# Shaping a nanobody against a Runella lipocalin-like protein

The target is a lipocalin-like domain-containing protein from Runella, possibly just one domain of it. Its binding site combines strands rich in aromatic side chains, a short helical stretch and loops bearing several aspartates.

Target sequence: MNTPLKSIAFGILFIASLISCTKEPSLPPKERFLSDKPWYVTGYTVQLGSRYEDRLSAMPNCLKDDIYVFTAKKQYEYNAGTTKCDPNDPQVIHTGIWSLSEDGNTLKINIKTGDTGLGLYEYKVTELSEHMLQLQFSDGGFVYRLLFEHP

Starting nanobody, 124 residues: QVQLVESGGGLVQPGGSLRLSCAASGFISSIKFMAWFRQAPGKEREGVSWLLISGDEATYVDSVKDRFTISRHNANNTVYLQMNMLKPEDTAIYYCAALGPRGNPFIQSYYDYWGQGTQVTVSS

Structure prediction before any mutation:
Amino acid sequence: MNTPLKSIAFGILFIASLISCTKEPSLPPKERFLSDKPWYVTGYTVQLGSRYEDRLSAMPNCLKDDIYVFTAKKQYEYNAGTTKCDPNDPQVIHTGIWSLSEDGNTLKINIKTGDTGLGLYEYKVTELSEHMLQLQFSDGGFVYRLLFEHP
Amino acid sequence: QVQLVESGGGLVQPGGSLRLSCAASGFISSIKFMAWFRQAPGKEREGVSWLLISGDEATYVDSVKDRFTISRHNANNTVYLQMNMLKPEDTAIYYCAALGPRGNPFIQSYYDYWGQGTQVTVSS
């Protein structure tokens, strides 16, 4: 269904019109999998030569329930989940914007970091389905893999 | 805004011990993690140990687990790395680093503040 560019007016006096409610265009399939759901980290490894070493089991417990959200409006949120590492931390740790390449293989996140301003992070998408997201990235000359799941 | 100064490096024989110190100054109330990284000759800089400042939860890479201990003294804003049973493979420049509330402390590029490094040499 093709929705006209004119918005359905917020506060339109007549709602029972014969025209269906406005619908946003469908997101590309991979963006639909990623969008508007909580993602939890269930795997985190670093490649050391021919093997991978687990980093998730060593991660502080307060980080293991943290939540990553990518909204349909291209907003990114990193949320402290049910446990905060510091009671004074905000519930939303940081935010930013995200984009997924047309082929769905590159995820970019632009977030505000520390005192240095915005940080741009690029990830290779190696798996993305309704319940599973796997990212690969390099940092400091090492290759890392992050596995996320959505319940 | 945050300054980190390492000390305590030196030359030691295999099996010996050293204690590294990292003194933090400046606007340190925003720091959530402090960590030690090391860079051996010809190798990439790698994480060694991480300390969550709230609650003093410590994390280590497998190669140093049970030999190294990260700890903190609140009164002087200093983080320590006690290194025992040192091996020639531990020879490296050791860097102290600090991270604010950015989440994953294992990502080296998230760290905004770094010390100058201190040399540890383990030789026969």

Numbering runs sequentially along each chain, rather than by an antibody scheme. All structures and binding effects here are computed, and none has been tested experimentally.

Initially, the binder's third antigen-binding loop, CDR3, lies against target Tyr44, Tyr121 and Phe137. CDR2 meets target Ala58, Pro60 and Cys85, CDR1 pairs with target Asp86 and Asp89, and the framework touches target Phe142.

## Round 1

How does p.Glu57Ser + p.Arg102Asn fare? Predicted binding is impaired.

Shortening binder Glu57 largely removes its packing against target Pro60, while position 102 only grazes target Tyr78 and His94 before and after. The lost packing may matter, but neither substitution is tested alone.

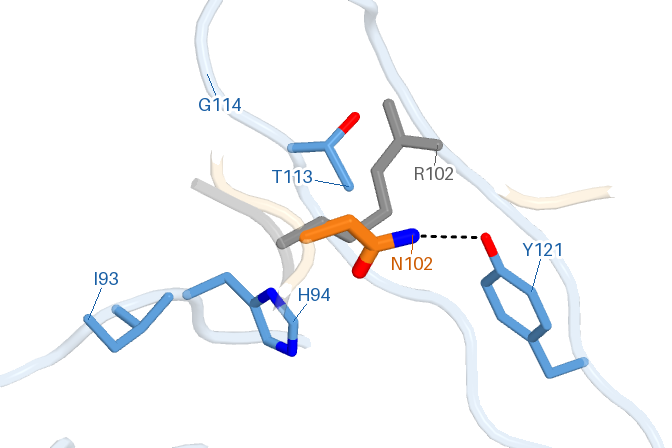
The p.Arg102Asn site, with the old side chain gray, the new one orange, and target residues including Ile93, His94 and Thr113 blue. Dashes in these pictures mark polar contacts in a single prediction; the text follows the consensus of the predictions, so the two can differ.

## Round 2

Would p.Tyr110Lys be preferred over the running best? No, the two are predicted to bind about equally.

Lysine keeps the contact with target Tyr121 and adds a hydrogen bond to the target's Leu120 backbone. The pose shifts, however, and binder Lys32 loses its salt bridge to target Asp86. Gains and losses may cancel, and tyrosine stays.

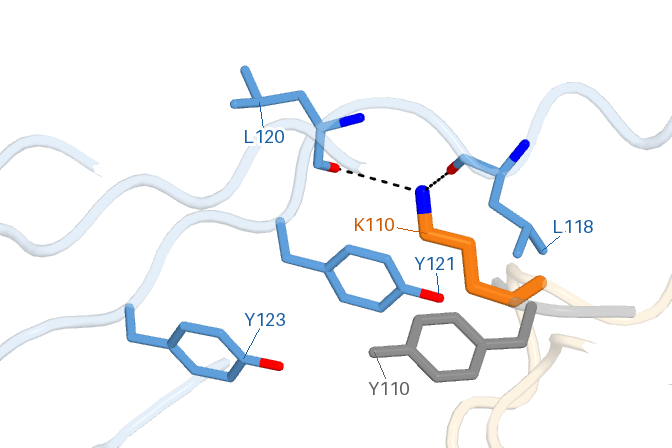
The p.Tyr110Lys site beside target Leu120, Tyr121 and Tyr123.

## Round 3

Does p.Leu52Gln do anything to binding? Yes, it weakens it in the model.

Glutamine still rests against target Cys85 and now hydrogen-bonds to its backbone, but binder Ser54 loses its own bond to that backbone. A new polar contact may simply displace an existing one.

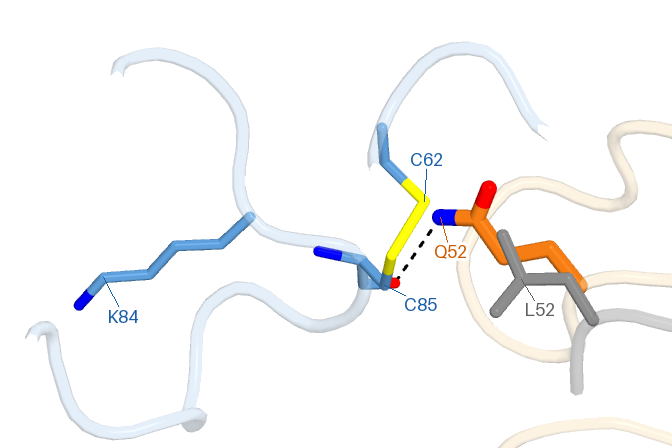
The p.Leu52Gln site near target Cys62, Lys84 and Cys85.

## Round 4

Is binding impaired by p.Leu52Arg + p.Arg102Tyr? Yes, the predicted loss is large.

Binder Leu52 originally lies against target Cys85, where a long, charged arginine may fit poorly, and binder Arg102 only brushes the target. The variant cannot be placed reliably, so its contacts offer no explanation.

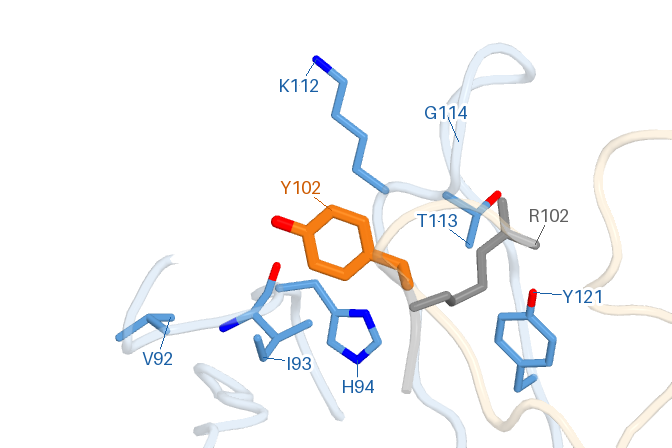
The p.Arg102Tyr substitution overlaid on the earlier pose, near target Ile93, His94 and Tyr121.

## Round 5

What is the effect of p.Ser54Lys + p.Arg102Thr + p.Ile107Thr + p.Ser109Asp? It is very unfavourable: predicted binding suffers badly.

No dependable pose emerges. In the running best, binder Ile107 touches target Phe137 and binder Ser109 hydrogen-bonds to target Asp139. Reduced hydrophobic contact and repulsion between aspartates are plausible costs.

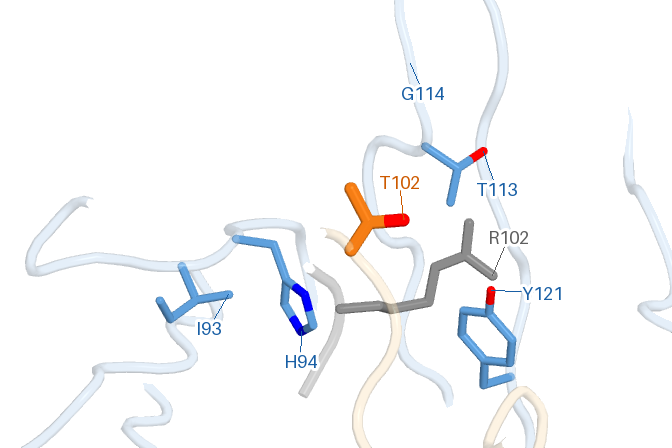
The p.Arg102Thr site near target Ile93, His94 and Thr113.

## Round 6

Does p.Lys32Asn + p.Leu52Met + p.Ile107Tyr + p.Tyr113Asn hold the target more tightly? Seemingly not; its modelled grip loosens greatly.

Asparagine cannot reproduce binder Lys32's salt bridges to target Asp86 and Asp89, and tyrosine at 107 might crowd target Phe137. Without a trustworthy structure, the cause remains open.

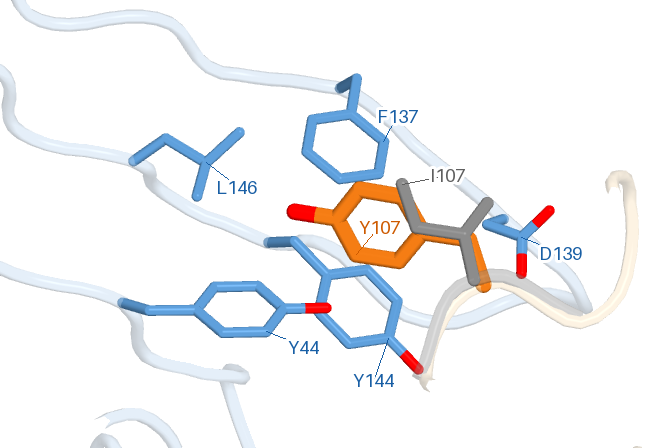
The p.Ile107Tyr substitution overlaid on the earlier pose, near target Phe137, Asp139 and Tyr144.

## Round 7

How does p.Gly103Asp + p.Asn104Asp fare? Predicted binding improves greatly, and both substitutions enter the running best.

Where glycine made little contact, binder Asp103 lies against target Tyr78 and hydrogen-bonds to target His94. Binder Asp104 retains the packing against target Tyr44 and adds a hydrogen bond to it. Carboxylates plausibly suit these aromatic hydrogen-bond donors, although the pose also shifts and neither substitution can take sole credit.

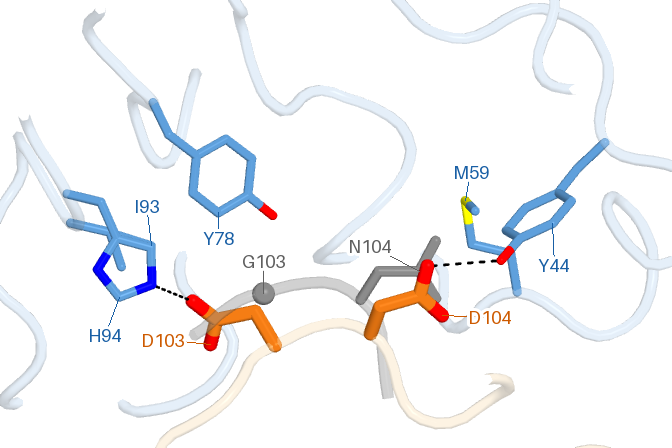
The p.Gly103Asp + p.Asn104Asp sites with target Tyr44, Tyr78 and His94.

## Round 8

Would p.Ser54Val be preferred over the running best? No, neither is expected to bind appreciably better.

Both side chains sit against target Asp86, suggesting that the serine hydroxyl adds little in this design. Serine is retained.

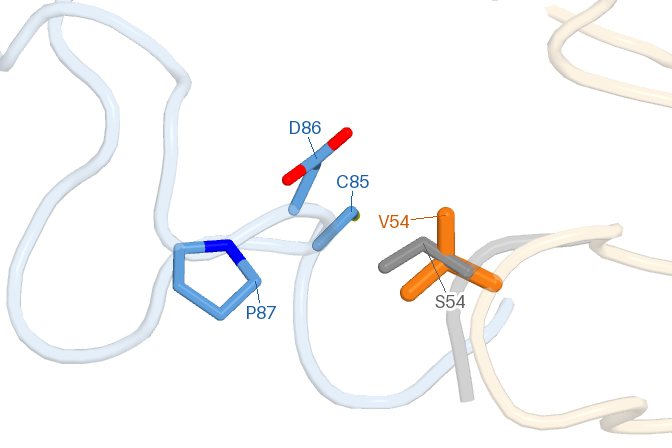
The p.Ser54Val site beside target Cys85, Asp86 and Pro87.

## Round 9

Does p.Asp104His change binding at all? Yes, it is predicted to weaken it.

Histidine touches target Leu146, giving up both the packing and the hydrogen bond with target Tyr44. The new contact seems a poor exchange for aspartate's pairing with the tyrosine.

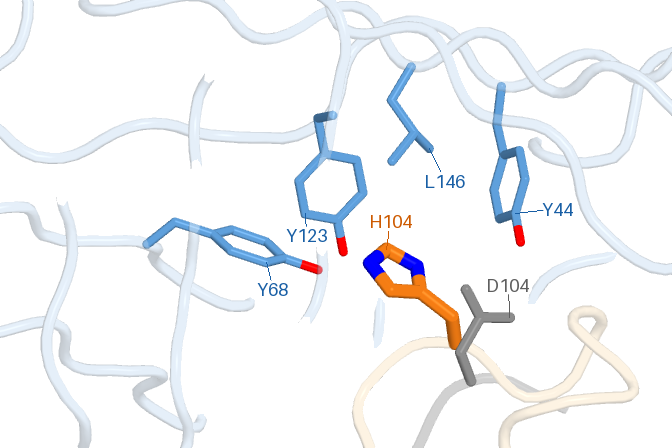
The p.Asp104His site with target Tyr44, Tyr123 and Leu146.

## Round 10

Is binding impaired by p.Phe106Ala? Yes, according to the prediction.

The ring of binder Phe106 nestles among target Tyr44, Arg55, Ala58 and Met59. Alanine scarcely reaches target Tyr44 and Tyr144, probably leaving that space underfilled. Binder Asp103 also loses its bond to target His94.

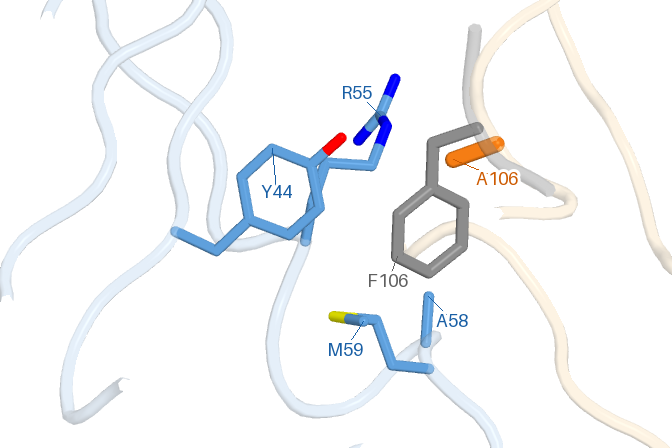
The p.Phe106Ala site among target Tyr44, Arg55, Ala58 and Met59.

## Round 11

What is the effect of p.Leu52Ile + p.Glu57Asp + p.Thr59Glu + p.Asp103Ile? It is strongly unfavourable for computed binding.

Isoleucine cannot keep binder Asp103's side-chain bond to target His94. The other substitutions alter CDR2 residues that meet target Cys85, Pro60, Asn61 and Ala58. Several contacts could suffer, but the pose is too uncertain to tell which.

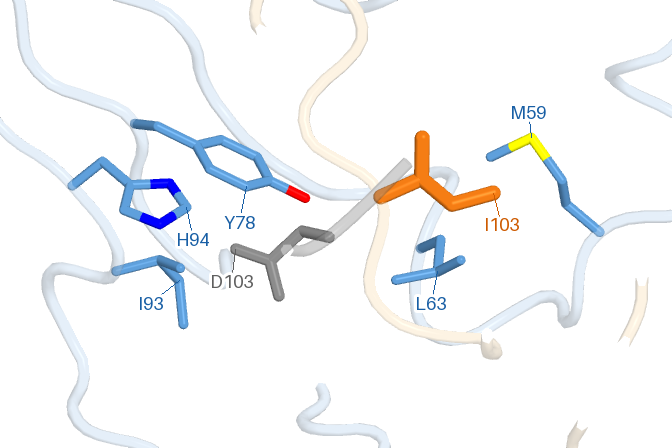
The p.Asp103Ile site near target Leu63, Tyr78 and His94.

## Round 12

Does p.Tyr110Lys, made on the current running best, hold the target more tightly? Seemingly yes; predicted binding improves, and lysine is carried forward.

Position 110 touches target Tyr121 either way. Elsewhere, binder Arg102 gains a salt bridge to target Asp66 and contact with target Cys85, while binder Asp103 lets go of target Tyr78 and His94. The benefit may therefore be indirect. The same substitution is neutral in round 2, before the aspartates at 103 and 104 arrive, so context matters.

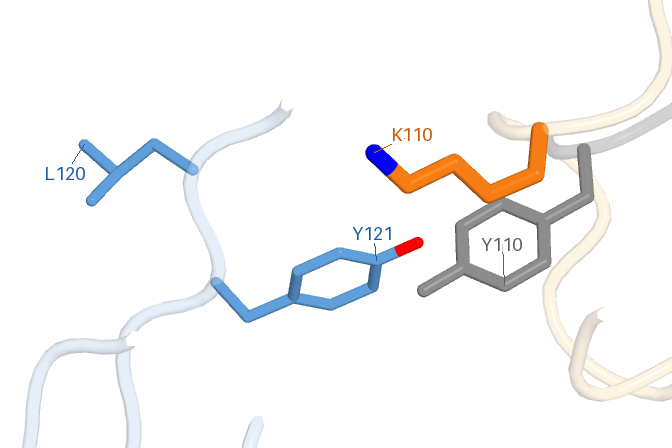
The p.Tyr110Lys site beside target Leu120 and Tyr121.

## Round 13

How does p.Ser54Ile + p.Ser109Arg fare? Predicted binding is about unchanged, and neither substitution is kept.

In a different pose, binder Ile54 touches target Asp86 but lacks serine's bond to the target's Cys85 backbone. Binder Arg109 trades hydrogen bonds with target Asp139 for a bond to target Tyr123 and packing against target Phe137, apparently an even exchange.

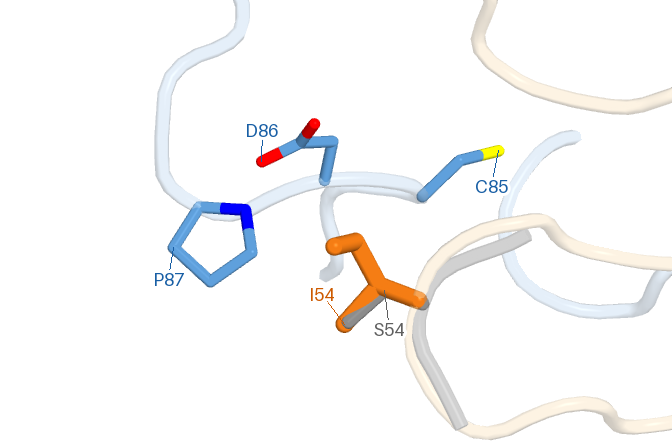
The p.Ser54Ile site near target Cys85, Asp86 and Pro87, with the old binder overlaid on the new pose.

## Round 14

Would p.Trp50Leu + p.Thr59Pro + p.Pro101Asp + p.Ile107Leu be preferred over the running best? No, the running best is predicted to bind far better.

The nanobody sits differently. Its residues 50 and 59 leave target Ala58, and residue 107 moves from target Phe137 and Asp139 to His94, Ile111 and Tyr121. Proline cannot donate threonine's hydrogen bond to the target's Ala58 backbone, which may contribute.

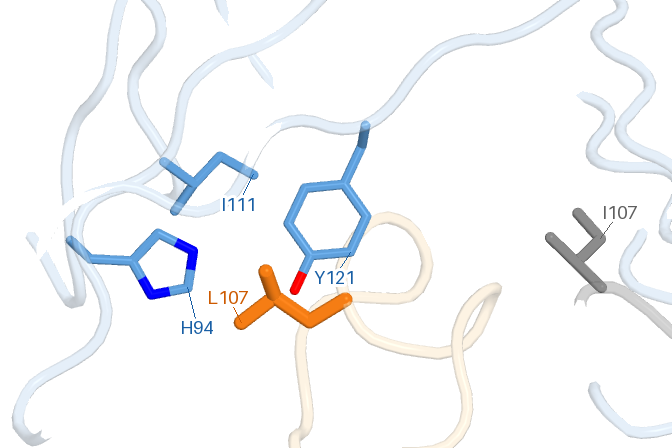
The p.Ile107Leu site near target His94, Ile111 and Tyr121, with the old binder overlaid on the new pose.

## Round 15

Does p.Ser54Arg + p.Phe106Gly + p.Ser109Pro + p.Lys110Asn do anything to binding? Yes, it sharply weakens predicted binding.

No convincing pose is found. The binder loses the Phe106 ring, already missed in round 10, and the Ser109 hydroxyl facing target Asp139. Both are plausible causes, though neither is isolated here.

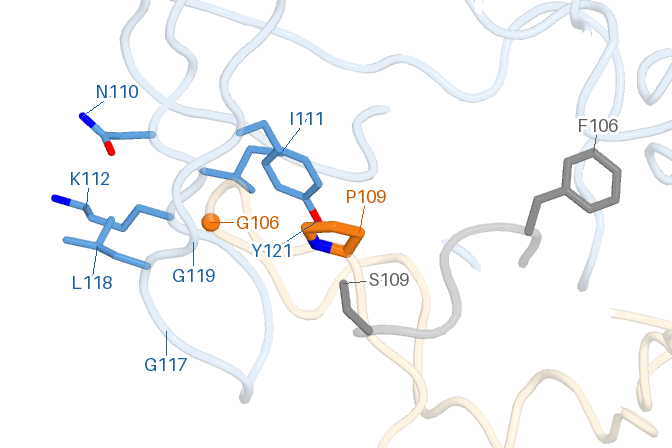
The p.Phe106Gly + p.Ser109Pro substitutions overlaid on the earlier pose, with target Ile111, Leu118 and Tyr121.

## Round 16

Is binding impaired by p.Gly55Arg + p.Pro101Ala + p.Asp103Thr + p.Asp112Thr? Not at all; it is enhanced in the model, and all four join the running best.

Unlike glycine, binder Arg55 reaches the target, hydrogen-bonding to its Lys84 and Cys85 backbone, whose carbonyls are natural partners for arginine. Binder Thr103 gives up aspartate's bond to target Tyr121, while positions 101 and 112 still make no lasting contact. The arginine is an attractive explanation, but the credit belongs to the set.

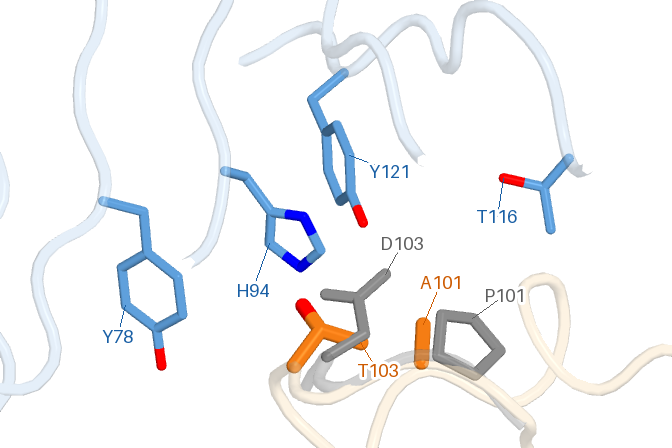
The p.Asp103Thr + p.Pro101Ala sites with target Tyr78, His94 and Tyr121.

## Round 17

What is the effect of p.Asp104Leu? It is unfavourable: predicted binding suffers.

Leucine lies against target Tyr44 and Leu146 but cannot hydrogen-bond to the tyrosine. Together with the histidine result, this suggests that packing alone does not replace aspartate's bond.

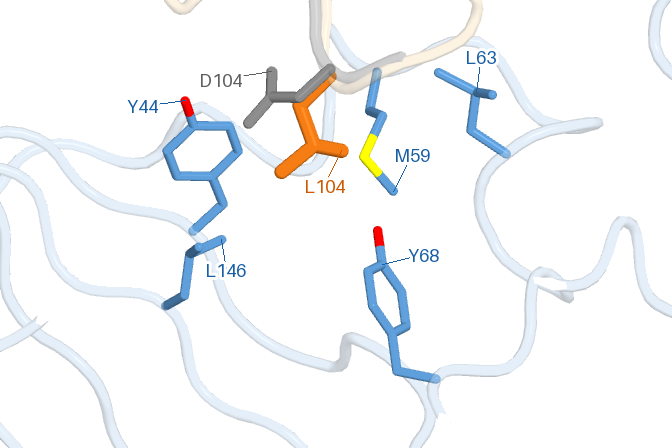
The p.Asp104Leu site with target Tyr44, Met59 and Leu146.

## Round 18

Does p.Trp50Asp + p.Arg102Lys + p.Pro105Met + p.Gln108Arg hold the target more tightly? Seemingly not; its predicted grip is far looser.

In the running best, binder Arg102 forms salt bridges with target Asp66 and Asp89 and hydrogen-bonds to target Tyr78. Lysine keeps the charge but lacks arginine's branched array of donors. That may matter, though the accompanying substitutions and an unresolved pose prevent a firm conclusion.

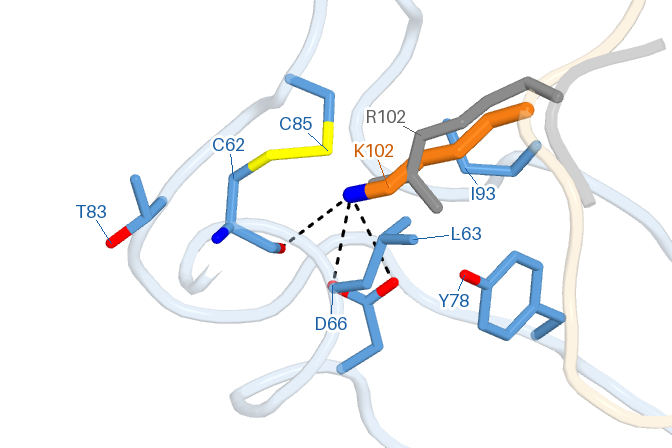
The p.Arg102Lys site among target Leu63, Asp66, Tyr78 and Cys85.

## What the predictions favour

The best design overall comes from round 16 and is predicted to bind far better than the start, with a confidently modelled interface. It carries p.Gly55Arg + p.Pro101Ala + p.Gly103Thr + p.Asn104Asp + p.Tyr110Lys + p.Asp112Thr.

Final sequence: QVQLVESGGGLVQPGGSLRLSCAASGFISSIKFMAWFRQAPGKEREGVSWLLISRDEATYVDSVKDRFTISRHNANNTVYLQMNMLKPEDTAIYYCAALGARTDPFIQSKYTYWGQGTQVTVSS

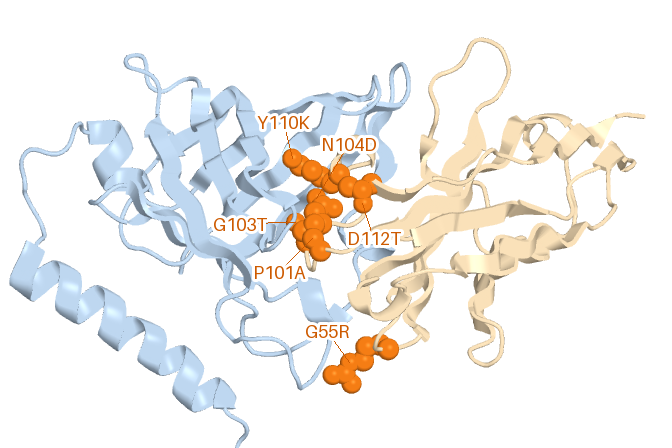
The whole final complex, with the target pale blue, the binder pale orange and side chains that differ from the start as orange spheres.

The clearest preferences lie in the binder's CDR3: an aspartate at 104 to hydrogen-bond with target Tyr44, and a large aromatic at 106 to fill the space beside it. Lysine at 110 helps in the altered loop. The modelled contacts also support arginine at 102 facing target Asp66 and Asp89, a hydrophobic residue at 107 against target Phe137, and hydrogen bonds from 108 and 109 to target Asp139.

In CDR2, the predictions favour leucine over glutamine at 52 and, less certainly, arginine at 55, glutamate at 57 and threonine at 59 to bond with the target backbone. Binder position 54 tolerates valine, and 103 need not remain acidic.

The predictions argue against shrinking binder Phe106, trading binder Asp104's hydrogen bond for packing, or replacing several established contact residues at once.